Tuning an antibody Fv against a DUF2007 domain-containing protein

This site posed a mixed chemical problem: hydrophobic helical patches lay among acidic and basic side chains, beside a strand and loops with backbone groups available for hydrogen bonding. The target was a DUF2007 domain-containing protein, possibly just one domain of it. All structures and binding effects here were computed, and none was tested experimentally.

Target sequence: MKYVVVFTGGWMEAQIVKGRLESVGIPALLKYEAIGKVYGLTVDGLGKVEILVPEDLKEQALEELKEDEG

Starting Fv: VH: EVQLQQSGTVLARPGTSVKMSCKASGYTFTDHEMHWVKQRPGQGLEWIGSIDIGNGISNYKQKFKGKAKLTAVTSASTAYMEVNSLTNEDSAVYYCTRHSFVGAFKYWGQGTLVTVSA VL: DIQMTQTTSSLSASLGDRVTIGCRASQDIGEHLNWYQQKPDGAVRLLIYYAEYLESGVPSRFSGSGSGTHFSLTISNLEQEDIGTYFCHQFGSTPETFGSGTKLEIK

In silico complex, binder last:
């Protein structure tokens, strides 16, 4: 099963997005830059998070997320 | 109705600092990052950095590290940016802006004009 | 840093025209690309997110395409209100970066 990215952002936003997707039955995988953590110096904004869903649910996920205030 | 209201125009002298504000309403302030963007007269948009309001972690474009400082007061739903050691190159409109959950800058403040002159 | 290139800095077209504005990323950004319109008064508006999805309230004559490193914004049936400067924006890597902009004028 192929997964595609539908969200990129900070840790707090990612928790909200994941919960929202799961609440409507969309499986959501967190992938955060702690794994791909920059081997560089100071990384302000460390903790950038991607959320992936099954490819066949991409459109449904993006539709669910587009109304982030309601 | 998400709204970002920015502080008014600043006329500043070289070598001083300016601290501008961005008051957020219509959403849970601590759930989101606040981003800042610079636009010099007649120029394009330049990302300065962001602050994750919920955990206080900030992120800066390299040229702005030590030049700009991003903070927030959660009880006032207000984000701040301070720009120090002002020069003519800092004369610009500064926007605060927020991502939607789909990762795009959907909500923009009206901009704060900063003019640096002797 | 990822550099975003819009090679056309200004573009002049007639009402009703179809125009295409290009944007190139210096490295693969997947679909992590957005398009914005800045009106002459400075107001900025999101048009397209994730390279191809139309923002709510944006006219359907706007469309986006591309992935990886090459992206385009198309405006069909150009209207007077479309005057402004169009920016691409990548958010797949920190720092987030914008293209230099393409100013659209109606002749």
């Amino acid at each position: 099963m192929k997964y595609v990215v539908v969200f990129t952002g900070g840790w707090m936003e990612a928790q909200i997005v994941k919960g929202r997707l799961e609440s409507v039955g969309i499986p959501a995988l967190l992938k955060y830059e702690a794994i791909g953590k920059v081997y560089g110096l100071t990384v302000d904004g460390l903790g950038k998070v991607e959320i992936l869903v099954p490819e066949d649910l991409k459109e449904q996920a993006l539709e669910e997320l587009k109304e982030d205030e309601g | 109705e998400v709204q970002l209201q920015q502080s008014g125009t600043v006329l500043a002298r070289p070598g001083t600092s300016v601290k501008m504000s961005c008051k957020a309403s219509g959403y849970t302030f601590t759930d989101h990052e606040m981003h800042w963007v610079k636009q010099r007269p007649g120029q394009g948009l330049e990302w300065i950095g962001s602050i994750d309001i919920g955990n206080g972690i900030s992120n800066y474009k390299q040229k702005f590290k030590g030049k700009a400082k991003l903070t927030a007061v959660t009880s006032a739903s207000t984000a701040y940016m301070e720009v120090n050691s002002l020069t003519n190159e800092d004369s610009a409109v500064y926007y605060c802006t927020r991502h939607s959950f789909v990762g795009a800058f959907k909500y923009w403040g009206q901009g704060t004009l900063v003019t640096v002159s002797a | 840093d990822i550099q975003m290139t819009q090679t056309t800095s200004s573009l002049s077209a007639s009402l009703g025209d179809r125009v295409t504005i290009g944007c190139r990323a210096s490295q693969d950004i997947g679909e992590h690309l957005n398009w914005y319109q800045q009106k002459p008064d400075g107001a900025v508006r999101l048009l397209i997110y994730y390279a191809e999805y139309l923002e709510s309230g944006v006219p359907s004559r706007f469309s986006g395409s591309g992935s990886g490193t090459h992206f385009s914004l198309t405006i069909s049936n150009l209207e007077q209100e479309d005057i402004g400067t169009y920016f691409c924006h990548q958010f797949g890597s920190t720092p987030e970066t914008f293209g230099s902009g393409t100013k659209l004028e109606i002749k």

H: and L: mark the binder's heavy and light chains, each numbered sequentially, and unprefixed residues are the target's. Each step mutated the template, meaning the best design so far.

Step 1 combined H:R98→Y in CDR-H3 with framework L:Y49→S. The arginine had formed a salt bridge with D68, while the tyrosine grazed K66. The modeled interface was plausibly far less stable, so both were dropped. No reliable pose emerged. Losing the charge pair may have mattered, but neither mutation was tested alone.

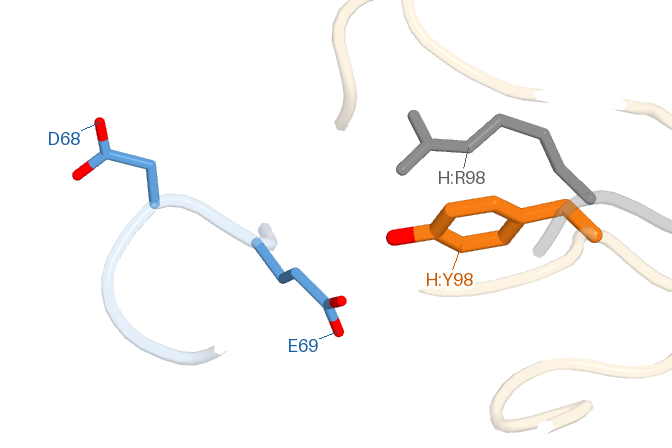
H:R98→Y near D68 and E69, with the old side chain gray, the new one orange and target residues blue. In every panel, a dashed line is a polar contact in that particular model; only those that persist from model to model count as bonds in the text.

Step 2 made L:T94→E in CDR-L3, where threonine had only brushed K48. Relative to the template, this gave an equivalent predicted binder and was not kept. Glutamate packed against K48 without forming a salt bridge.

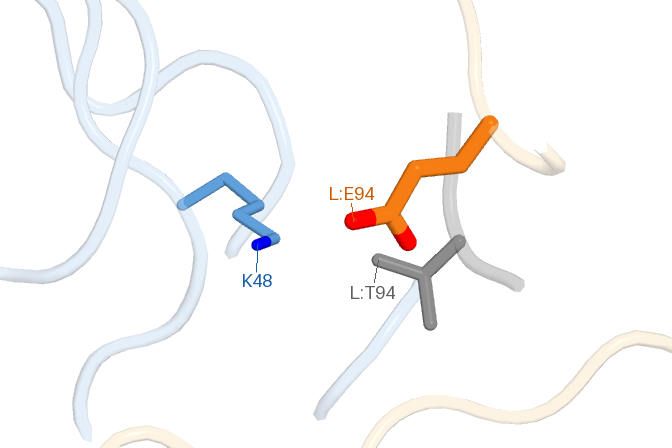
L:T94→E beside K48.

Step 3 tried H:V102→T at a CDR-H3 valine resting on L65. The computed effect on binding was neutral, and valine stayed. Threonine, similar in shape, preserved the contact.

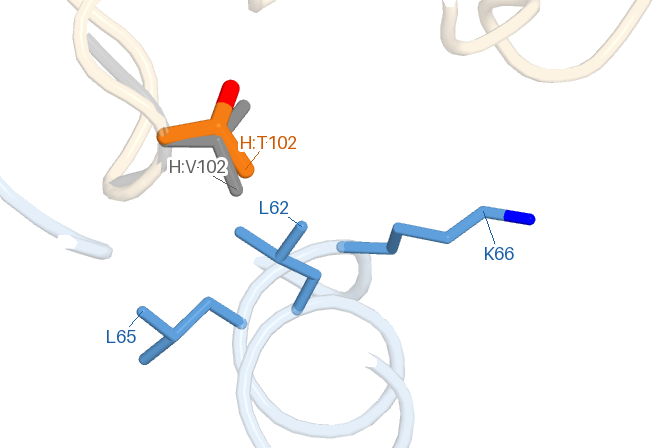
H:V102→T with L62, L65 and K66.

Step 4 introduced H:E33→R in CDR-H1, where glutamate had pressed against the like-charged E13. With arginine, affinity was expected to fall, and the mutation was discarded. Reversing the charge looked sensible on paper, but the complex could not be placed with confidence. Arginine may have been too long.

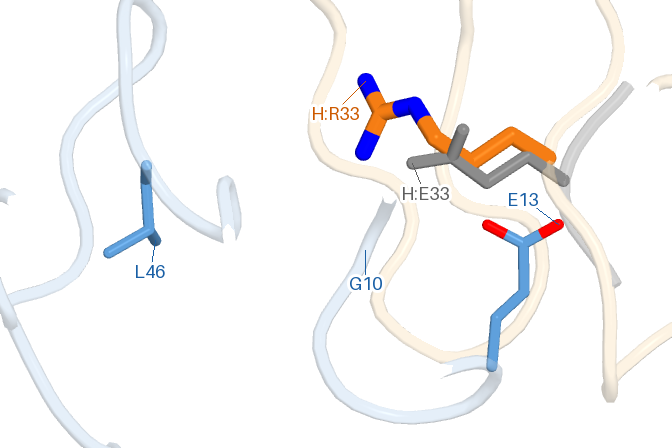
H:E33→R among G10, E13 and L46.

Step 5 made H:N55→F in CDR-H2, where asparagine had hardly reached W11 and M12. The predicted interface was plausibly more stable, and this became the template. Phenylalanine packed on W11, probably burying aromatic surface that the small amide had left uncovered.

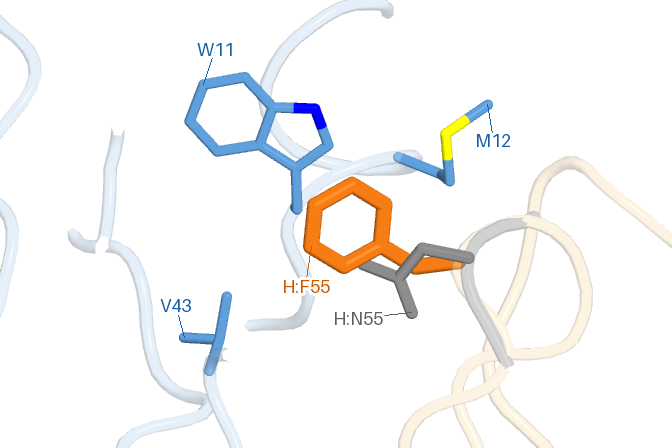
H:N55→F with W11, M12 and V43.

Step 6 paired H:H32→Y with H:S100→R. The CDR-H1 histidine had packed on and hydrogen-bonded to E13, and the CDR-H3 serine had skimmed D68. The pair made a poorer predicted binder and was dropped. Tyrosine kept the packing but lost the bond, while arginine lay against K66, another positive residue. Hydrogen bonds from H:F101 to D68 and L:Y53 to E59 also disappeared. Either mutation could have been responsible.

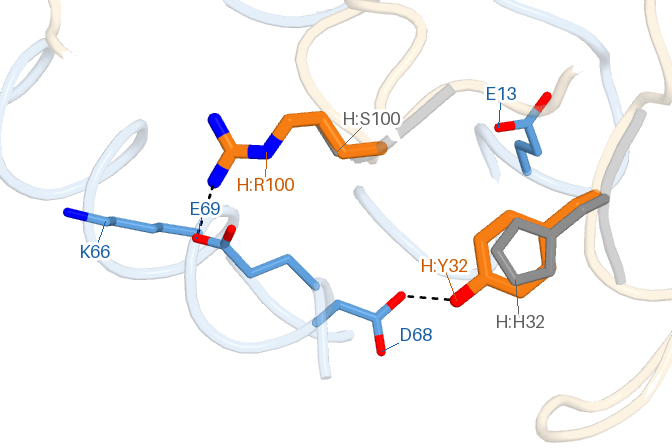
H:H32→Y and H:S100→R with E13, K66, D68 and E69.

Step 7 tested H:I57→L in CDR-H2, in glancing contact with V43 and D44. Its modeled effect was neutral, so the template stood. Leucine brushed L46 and G47 just as lightly, suggesting a peripheral position.

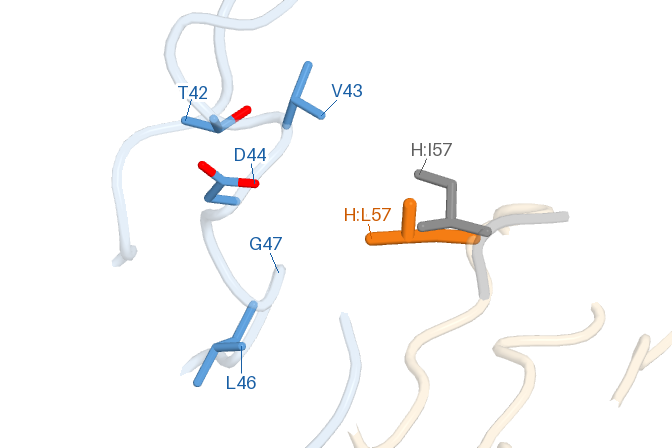
H:I57→L near V43, D44, L46 and G47.

Step 8 combined H:F101→Y with L:E31→D. The CDR-H3 phenylalanine had packed on E13, I16, V17, R20, L65 and D68, and the CDR-L1 glutamate had paired with K58. Predicted affinity held steady, and neither was adopted. Tyrosine lost the R20 contact and the backbone bond to D68 but kept the remaining packing, and aspartate retained the salt bridge. The essential chemistry apparently survived.

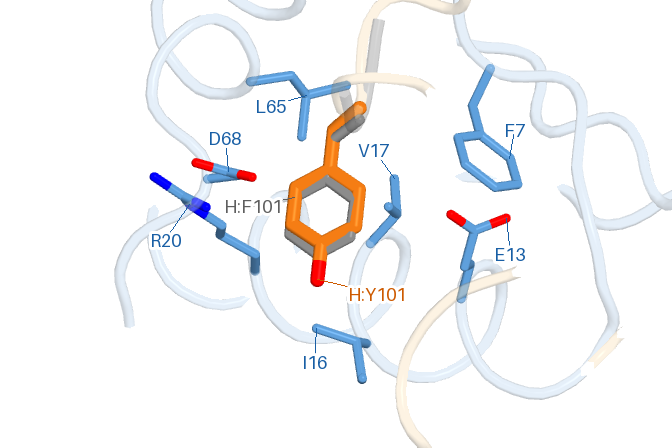
H:F101→Y with E13, I16, V17, R20, L65 and D68.

Step 9 made H:D31→S and L:Y53→F. The CDR-H1 aspartate had packed on I16 and shared a backbone hydrogen bond with E13. The CDR-L2 tyrosine had touched E59 and L62, hydrogen-bonding to the former. The computed interface was plausibly less stable, and both were rejected. Serine barely reached the helix, while phenylalanine kept its packing but had no hydroxyl for E59. Their separate costs remained unknown.

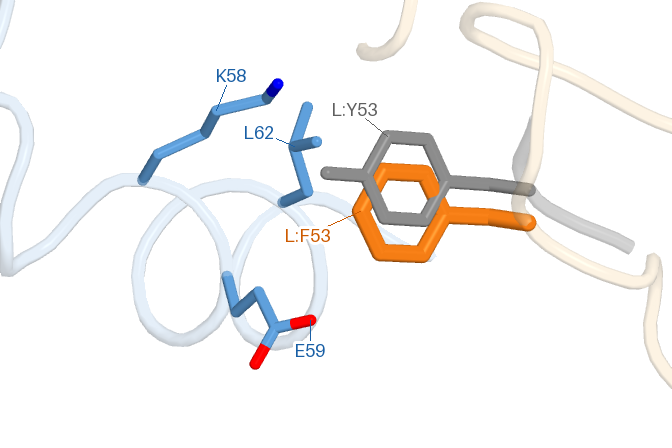
L:Y53→F with K58, E59 and L62.

Step 10 tried L:S56→N in CDR-L2, where serine had grazed K66. The result was an equivalent predicted binder and was not retained. Asparagine hydrogen-bonded to K66, but a bond to a flexible lysine may have been worth little.

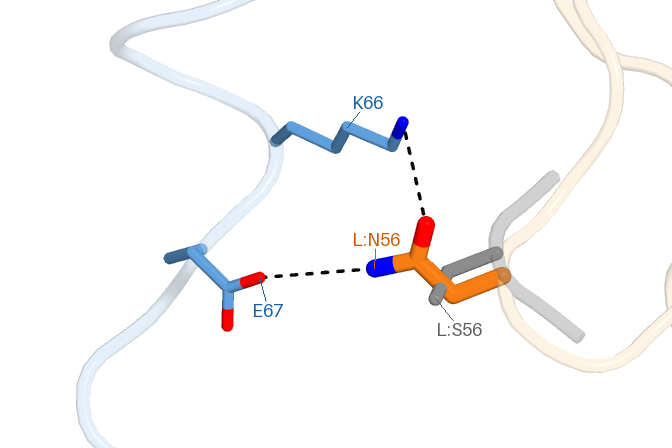
L:S56→N near K66 and E67.

Step 11 combined H:E33→R with L:E31→L. The heavy-chain glutamate had rested on G10 near E13, and the light-chain one had formed the K58 salt bridge. The predicted effect was negative, leaving the template unchanged. Arginine stayed on G10 and bonded to the G47 backbone, but H:D52 lost its bond to the W11 backbone, and leucine scarcely touched K58. Both mutations may have contributed, since arginine had already fared poorly alone.

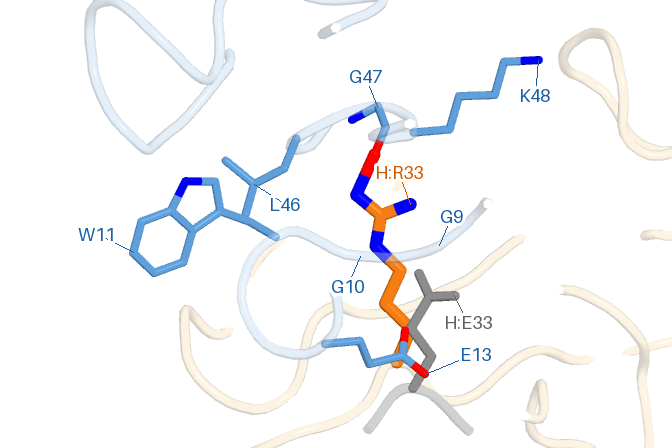
H:E33→R with G10, W11, E13, G47 and K48.

Step 12 made L:T94→Q at the threonine lightly touching K48. Affinity was expected to stay level, and threonine remained. Glutamine packed on K48 as glutamate had, so neither length nor charge seemed to help here.

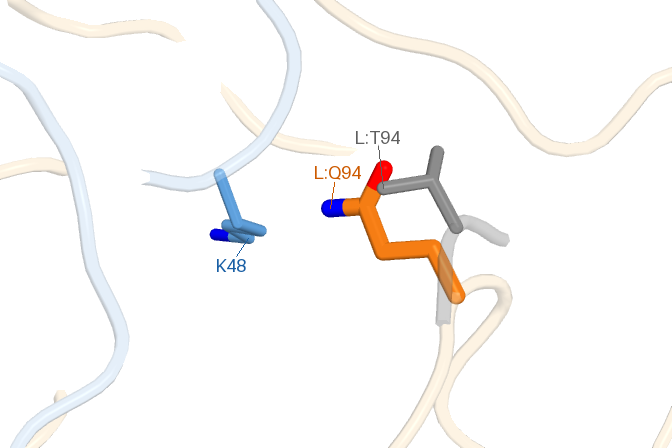
L:T94→Q beside K48.

Step 13 paired H:E33→D with H:G103→S. Glutamate had sat on G10 near E13, and the CDR-H3 glycine had barely met T8. The modeled interface was plausibly far more stable, and both entered the template. Aspartate hydrogen-bonded to the G10 backbone despite remaining near E13, and serine bonded to the T8 backbone. L:H32 and L:Y50 also gained bonds to the V5 backbone, although bonds to D68 and K48 were lost. Short polar side chains probably suited this stretch of main chain, but the credit could not be divided.

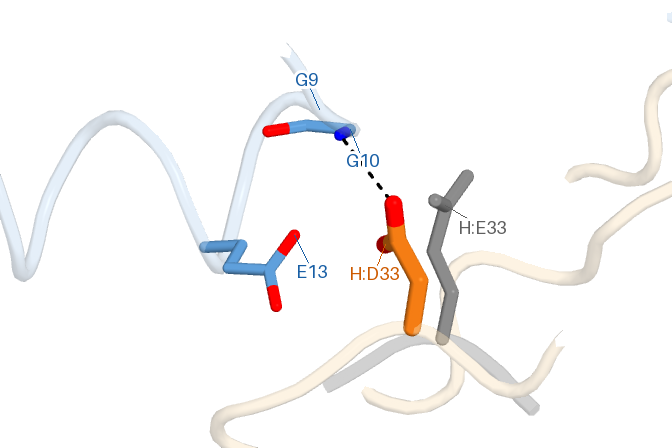
H:E33→D with G9, G10 and E13.

Step 14 introduced H:Y107→E and L:Y53→D. The CDR-H3 tyrosine had packed on E69 and bonded to its backbone, while the light-chain tyrosine had contacted E59 and L62. The pair made a far poorer predicted binder and was discarded. No dependable pose was found. Placing carboxylates near E69 and E59 likely caused repulsion.

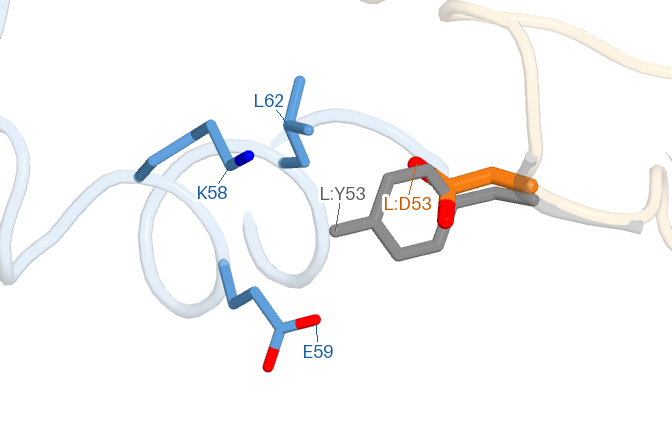
L:Y53→D laid onto the template's pose, with K58, E59 and L62.

Step 15 made H:Y107→N and L:Y53→N, replacing the same tyrosines at E69 and at E59 and L62. The computed effect was positive, and both were kept. H:N107 had no steady contact, and L:N53 only grazed E59 and L62. Meanwhile H:H99 gained packing on F7 and hydrogen bonds to E13 and the T8 backbone. The local contacts did not explain the gain, though smaller neutral residues may have let CDR-H3 settle differently. Added charge thus looked a likelier culprit in step 14 than loss of the rings.

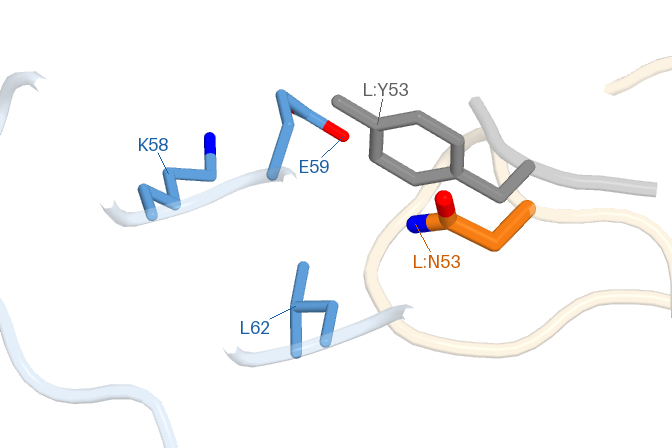
L:Y53→N with K58, E59 and L62.

The best design overall carried H:E33→D, H:N55→F, H:G103→S, H:Y107→N and L:Y53→N. It was predicted to bind far better than the start, with a confidently modeled interface.

Final Fv: VH: EVQLQQSGTVLARPGTSVKMSCKASGYTFTDHDMHWVKQRPGQGLEWIGSIDIGFGISNYKQKFKGKAKLTAVTSASTAYMEVNSLTNEDSAVYYCTRHSFVSAFKNWGQGTLVTVSA VL: DIQMTQTTSSLSASLGDRVTIGCRASQDIGEHLNWYQQKPDGAVRLLIYYAENLESGVPSRFSGSGSGTHFSLTISNLEQEDIGTYFCHQFGSTPETFGSGTKLEIK

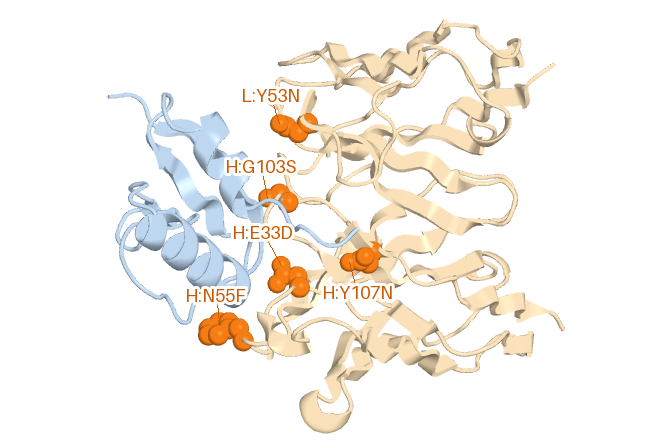
The final complex, with the target pale blue, the binder pale orange and side chains differing from the start as orange spheres.

For this target, the predictions favored short polar side chains at H:33 and H:103 to meet the G10 and T8 backbone, and an aromatic ring at H:55 against W11. The best model also used an aromatic H:101 over I16, V17 and L65, histidines at H:32 and H:99 bonding to E13, and H:D52 and L:Y50 bonding to target backbone. Its salt bridges joined an acid at L:31 to K58 and H:R98 to the acidic tail, by then at E67.

The predictions favored small neutral amides at H:107 and L:53 when introduced together. They disfavored acids at that pair of positions, arginine at H:33, and the combinations that removed a salt bridge or the H:H32 bond to E13. The changes tried at H:57, H:102, L:56 and L:94 made little predicted difference.